# Comparing minibinder variants against UniProt A8XHQ1

The target is the protein with UniProt accession A8XHQ1, or possibly one domain of it.

Target sequence: MVQIWQMEPYPCGDPRLPHHLFPPKKITPDELSKRTGTLYWKLDTLDQVALAKRLTTLKLEHNFKKEDIFTLDAETTANFDDKIEELFEESSVPFEQARMIIEGSAYYDVEDKNGQWVRIFCEYGDLILIPSNTCFRFTTTPKNFVKMRRFYKEEEGN

Starting binder: SKTYRIEIVIEFDSPLEALSKAQLFMIKLINLARKHGITIRVELRTTENGKIEYTWEIEGVSEEVAREIAELIREYFPDAKVTIRKE

The predicted pose of the binder on its target:
């Protein structure tokens, strides 16, 4: 079961800590979608045929024409601390994006229409789709390691 | 000590054909990337003739892994255009 929670309004200190409310307020995937438009799937990475069919459908439905493999690892990534700080800066793009965790773990934070932040604890087999013009942030967990497949649309006309 | 860059280019009649025929190849390629720390970028592009060009750019590949990738390409796409360059 994916863990998603309401973030505290003014998170201080290390972004890689949970930063949930007290008591924690858990969010369902349906609530995540209603508040932020962000979609979530748990993919069966042990069934490679089902995985391939699911990703083929996703790529066709969303016209994802580009993909890469992204790795962030405290042991091997040069200037890891600077990169973590940079990646946690609030970002927004005019196109939808998808991310599938294939190793390790990460947090994706997404802002809803009321300015409230929701944190998604993404780990092996989790796939999220962030809509266009949605503010998001990224960091690892304290394990400082994640590998993911990133899916992008081809930019049209520009 | 030496690493290679591989480009794989395959042409298909439609995006559905491209993605469907490449699905297991892509999974096996991702597994190699997990084991050996190689970088992969992938792109689908529509050509002037309305065909689909599916391109893989693979970096950081040792000679041994390059041979594994070449063997995998021959299994799935014997007619693929493959370019291998030292980095």
């Amino acid at each position: 079961m994916v863990q998603i929670w309401q973030m505290e309004p003014y998170p201080c200190g290390d972004p890689r800590l949970p930063h949930h409310l007290f008591p924690p307020k858990k969010i369902t995937p349906d609530e995540l979608s209603k508040r932020t438009g962000t979609l979530y799937w748990k993919l069966d990475t042990l069934d490679q045929v089902a995985l391939a069919k699911r990703l083929t459908t996703l790529k066709l439905e969303h016209n994802f024409k580009k993909e890469d493999i992204f790795t962030l690892d405290a042991e091997t990534t040069a200037n890891f601390d600077d990169k973590i700080e940079e990646l946690f800066e609030e970002s927004s793009v005019p196109f939808e994006q998808a991310r599938m965790i294939i190793e390790g773990s990460a947090y994706y934070d997404v802002e809803d229409k009321n300015g409230q932040w929701v944190r998604i604890f993404c780990e092996y087999g989790d796939l999220i789709l962030i809509p266009s013009n949605t503010c998001f942030r990224f960091t690892t967990t304290p394990k400082n390691f994640v590998k993911m497949r990133r899916f992008y649309k081809e930019e049209e006309g520009n | 000590s030496k690493t290679y860059r591989i480009e794989i280019v395959i042409e298909f009649d439609s995006p559905l054909e491209a993605l469907s025929k490449a699905q297991l190849f892509m999974i096996k390629l991702i597994n190699l990337a997990r084991k050996h720390g190689i970088t992969i970028r992938v792109e689908l592009r529509t050509t002037e003739n309305g065909k689909i060009e599916y391109t893989w750019e693979i970096e950081g590949v040792s000679e041994e892994v390059a041979r594994e990738i070449a063997e995998l390409i021959r299994e799935y796409f014997p007619d693929a255009k493959v370019t291998i360059r030292k980095e």

All structures here are computed, and every effect on binding is predicted rather than measured.

## 1. Gln23Asp/Val42Tyr

Q: How does Gln23Asp/Val42Tyr, in the binder's first helix and second strand, compare with the start?

A: The pair is predicted to be deleterious. Asp23 keeps Gln23's contact with target Ala52, and adds hydrogen bonding to target Thr56 and salt bridges to target Lys59 and Arg149. It also brings a negative charge near target Glu67. Tyr42 retains Val42's backbone hydrogen bond to that glutamate, while its side chain bonds to target Lys59 and Glu67. Charge repulsion or the cost of burying polar groups may outweigh the new bonds, but neither edit can be blamed alone.

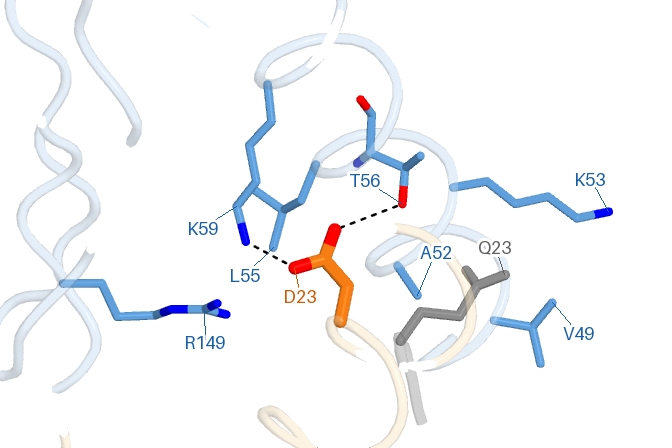
Gln23Asp near target Ala52, Thr56, Lys59 and Arg149, with the old side chain gray, the new one orange and target residues blue. Dashes in these pictures mark polar contacts in a single prediction; the discussion ignores those that don't recur across predictions.

## 2. Val42Leu

Q: What does Val42Leu do to the starting binder?

A: It causes a large predicted loss. Val42 pairs its backbone with that of target Glu67, joining a binder strand to a target strand. With leucine, the binder has no reliable placement, so there are no new contacts to explain the result.

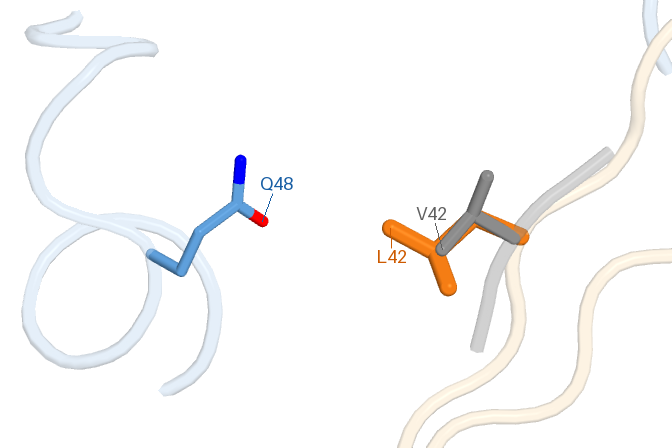
Val42Leu with target Gln48, the old binder overlaid on the new pose.

## 3. Met26Ile

Q: How does the start respond to Met26Ile in its first helix?

A: This variant comes out far behind in the prediction. Met26 only grazes target Glu67 and Arg149, yet the edit leaves the binding arrangement uncertain. Isoleucine branches next to the backbone and may fit this helical site poorly, though no contact demonstrates that.

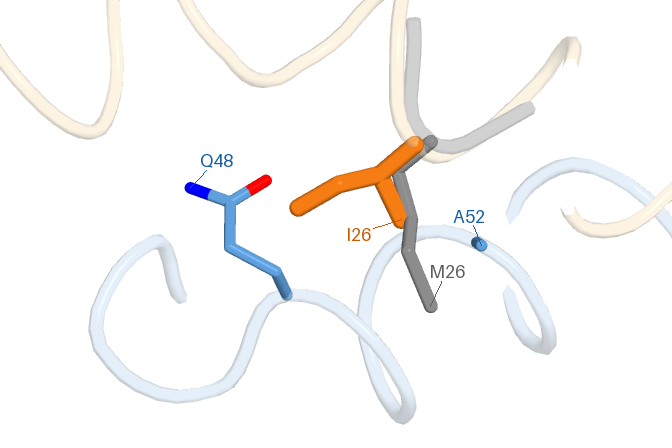
Met26Ile with target Gln48 and Ala52, the old binder overlaid on the new pose.

## 4. Leu24Gln

Q: What follows when Leu24Gln puts a polar side chain on the same helix?

A: The edit is predicted to be strongly deleterious. Leu24 has just a glancing contact with target Gln48, and the glutamine variant settles into no dependable complex. A hydrophobic side chain here might support the binder's fold or the edge of the interface.

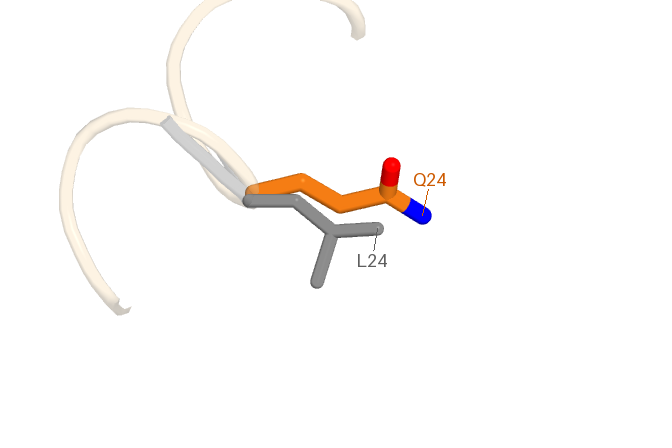
Leu24Gln, with the old binder overlaid on the new pose.

## 5. Leu19Trp

Q: Where does Leu19Trp, earlier in that helix, stand against the start?

A: It scores far below in the prediction, and the start remains the running best. Leu19 rests against Thr56, Lys59 and Leu60 on a target helix. The much larger indole may not fit there, but the new complex is too uncertain to confirm a clash.

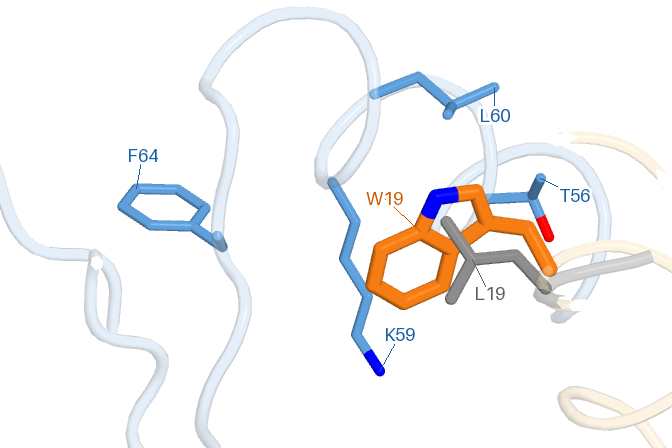
Leu19Trp beside target Thr56, Lys59, Leu60 and Phe64.

## 6. Gln23Glu/Asn31Glu

Q: How does the start fare when Gln23Glu/Asn31Glu adds two acidic residues to its first helix?

A: The pair is predicted to be beneficial and becomes the running best. Glu23 keeps the contact with target Ala52, reaches target Leu55 and forms salt bridges with target Lys59 and Arg149, despite lying near target Glu67. Where Asn31 only brushes target Gln48, Glu31 hydrogen-bonds to it, as binder Lys28 now does too.

The salt bridges plausibly help, but this variant cannot separate the edits. Asp23 makes the same bridges in variant 1, so either side-chain length or the accompanying edit could account for the difference.

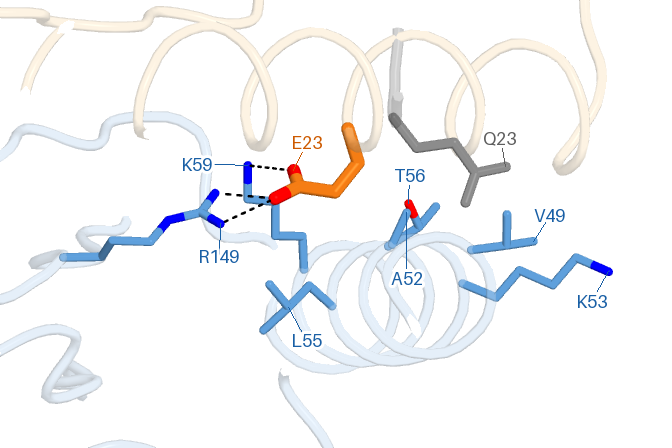
Gln23Glu among target Ala52, Leu55, Lys59 and Arg149.

## 7. Ile30Leu

Q: With both glutamates carried forward, what is the effect of Ile30Leu in the first helix?

A: It is predicted to be neutral and is not kept. Both isomers lie against target Ile69, Ile102 and Arg149, which suggests that they fill the site comparably. Some packing elsewhere disappears, including that of binder Ile40 on target Ile69, without evident cost.

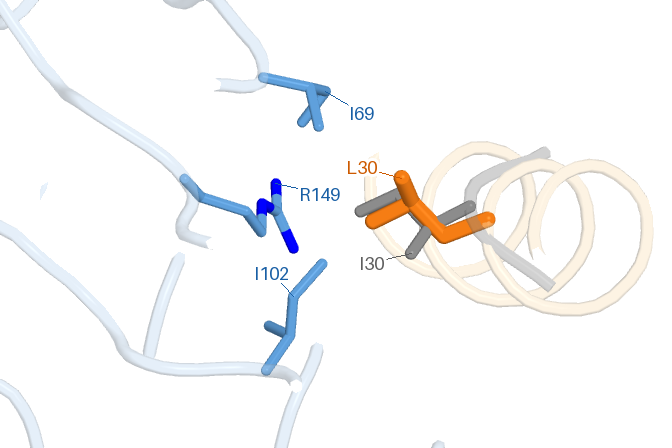
Ile30Leu beside target Ile69, Ile102 and Arg149.

## 8. Ile27Asn

Q: What happens when Ile27Asn replaces a hydrophobic helix residue with a small amide?

A: The prediction is about level with the running best, which stays. Ile27's packing against target Gln48, Leu51 and Ala52 gives way to a hydrogen bond from Asn27 to that glutamine. Binder Lys28 and Glu31 lose their bonds to it, while binder Arg34 gains one to the backbone of target Ile102. These exchanges may roughly cancel.

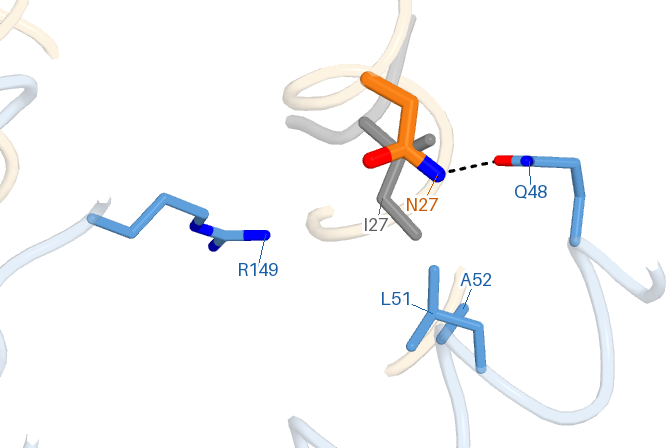
Ile27Asn near target Gln48, Leu51 and Ala52.

## 9. Ile30Val

Q: How does Ile30Val, which shortens a helix side chain by one carbon, compare with the running best?

A: It comes out ahead in the prediction and is carried forward. Val30 gives up isoleucine's contact with target Ile69 but still meets target Ile102 and Arg149. Binder Leu24 gains packing on target Ala52, and binder Arg34 bonds to the backbone of target Ile102. The smaller residue may let the helix seat more comfortably. Both added contacts also appear in the neutral variant 8, however, so they do not explain the gain by themselves.

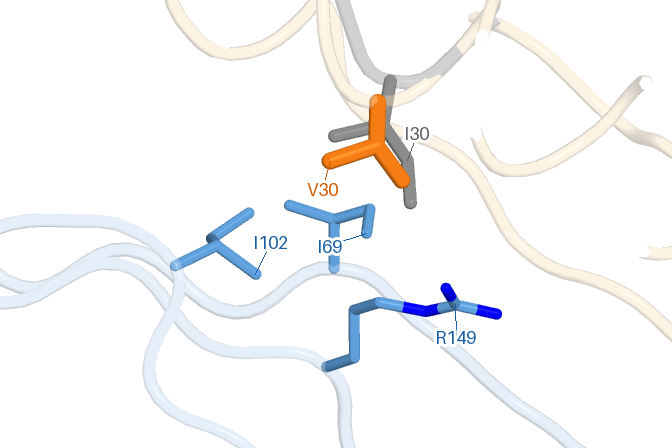
Ile30Val beside target Ile69, Ile102 and Arg149.

## 10. Ser20Glu/Ile27Met

Q: With Val30 in place, what do the longer helix side chains of Ser20Glu/Ile27Met do?

A: They make little predicted difference, and neither is retained. Ser20 skims target Ala52, Lys53 and Thr56, whereas Glu20 packs against the last two. Met27 covers the same patch as isoleucine: target Gln48, Leu51 and Ala52. Binder Leu24 and Lys28 lose their contacts with target Gln48, perhaps offsetting the added packing.

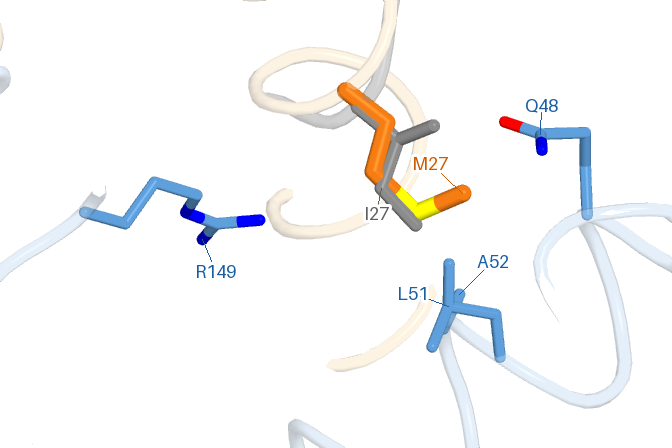
Ile27Met near target Gln48, Leu51 and Ala52.

## 11. Ser20Gln/Leu24Ile

Q: How does Ser20Gln/Leu24Ile, on neighboring helical turns, fare?

A: The pair is predicted to be neutral, leaving the running best unchanged. Gln20 turns serine's light touch on target Lys53 and Thr56 into packing. Ile24 keeps leucine's contact with target Ala52 but loses target Gln48. As in variant 10, fuller contact at binder position 20 comes with no net gain, although the partner edit could mask an effect.

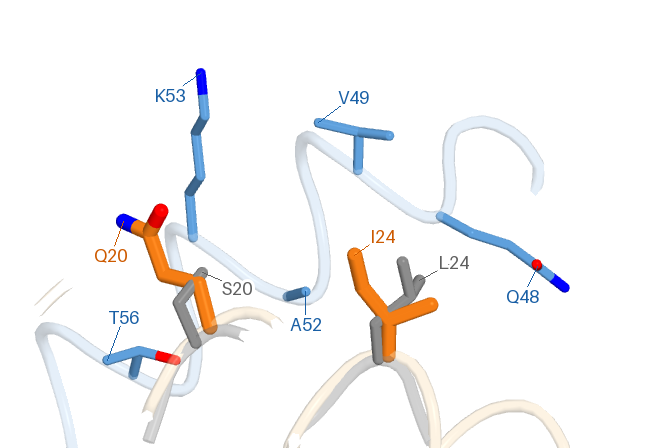
Ser20Gln/Leu24Ile facing target Gln48, Ala52, Lys53 and Thr56.

## 12. Met26Asn/Val42Asn

Q: What results when Met26Asn/Val42Asn places asparagine in both the helix and the strand?

A: There is a slight predicted gain, and both edits join the running best. Met26 by now packs against target Ile69, while Asn26 only brushes target Lys59, Glu67 and Arg149. Asn42 preserves the backbone pairing with target Glu67 and replaces valine's packing on it with a side-chain hydrogen bond. Binder Leu19 and Ala33 also gain backbone hydrogen bonds to target Thr56 and Lys147, respectively.

Small amides may suit this charged region better than the Ile26, Leu42 or bulky Tyr42 of earlier variants. Those were made in the starting binder, though, and neither asparagine is tested alone.

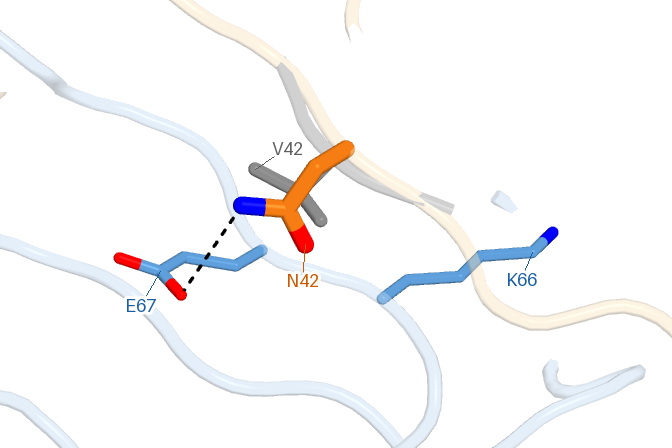
Val42Asn next to target Lys66 and Glu67.

## 13. Lys28Leu/Glu43Trp

Q: How does Lys28Leu/Glu43Trp, which removes a charge from both the helix and the strand, compare?

A: It scores below the running best in the prediction and is dropped. Lys28 hydrogen-bonds to target Gln48, but Leu28 makes no lasting contact. Trp43 lies against target Lys66 as Glu43 does, without the complementary charge. Binder Leu24, Ala33 and Arg34 also lose contacts with target Gln48, Lys147 and Ile102, respectively. Either edit, or both, could be responsible.

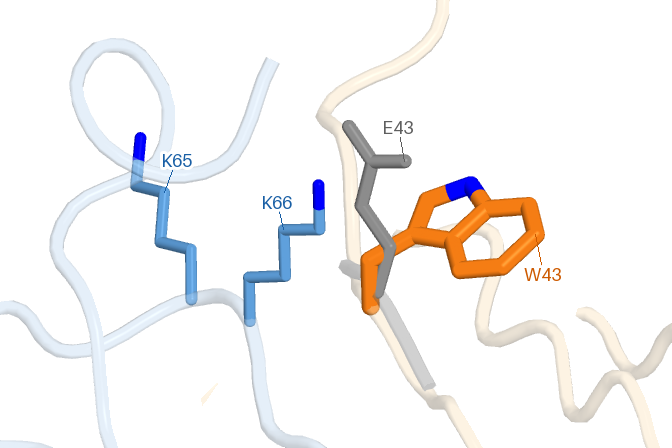
Glu43Trp next to target Lys65 and Lys66.

## 14. Glu23Tyr

Q: What is the effect of putting an aromatic ring on the helix with Glu23Tyr?

A: The variant comes out behind in the prediction and is not kept. Tyr23 touches target Ala52 and Lys53, but lacks glutamate's packing on target Leu55 and its salt bridges to target Lys59 and Arg149. As a single edit, it supports the inference that Glu23's charge and reach suit this site.

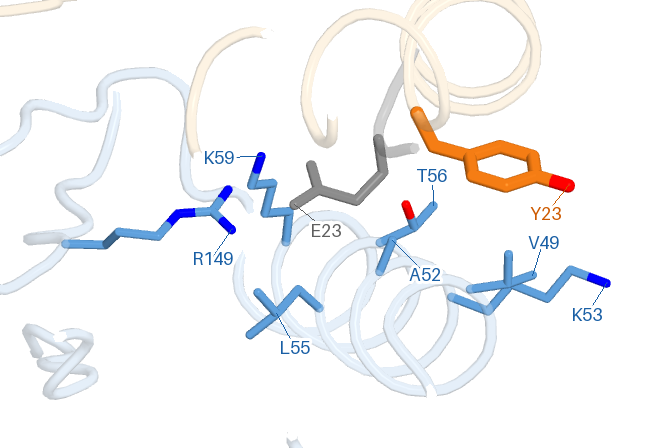
Glu23Tyr among target Ala52, Lys53, Leu55, Lys59 and Arg149.

## The best design and what the target favors

The overall best is variant 12, which carries Gln23Glu/Met26Asn/Ile30Val/Asn31Glu/Val42Asn. It scores far above the start in the prediction, with a confidently modeled interface.

Final binder: SKTYRIEIVIEFDSPLEALSKAELFNIKLVELARKHGITIRNELRTTENGKIEYTWEIEGVSEEVAREIAELIREYFPDAKVTIRKE

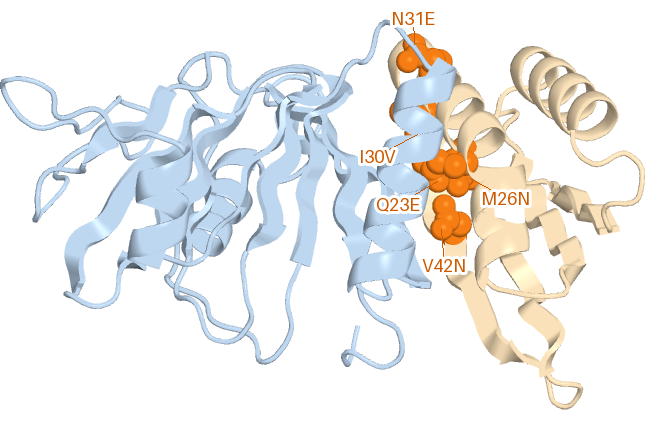
The final complex, with the target pale blue, the binder pale orange and side chains that differ from the start as orange spheres.

The predictions favor a binder that engages the target with both a strand and a helix. On the strand, Ile40, Asn42 and Leu44 pair their backbones with target Ile69, Glu67 and Lys65, while Glu43 lies against target Lys66. Asparagine at binder position 42 is slightly favored together with Asn26.

On the helix, the predictions favor leucine at 19 against target Thr56, Lys59 and Leu60, and glutamate at 23 bridging target Lys59 and Arg149. They also favor a hydrophobic residue at 24 and a compact valine at 30, which joins binder Arg34 against target Ile102. Binder Lys28 supplies a hydrogen bond to target Gln48. Binder positions 20 and 27 appear tolerant, and Glu31's own contribution is unresolved.

The edits to avoid, on these predictions, are above all Leu19Trp, Leu24Gln, Met26Ile and Val42Leu, followed by Glu23Tyr and the pairs Gln23Asp/Val42Tyr and Lys28Leu/Glu43Trp.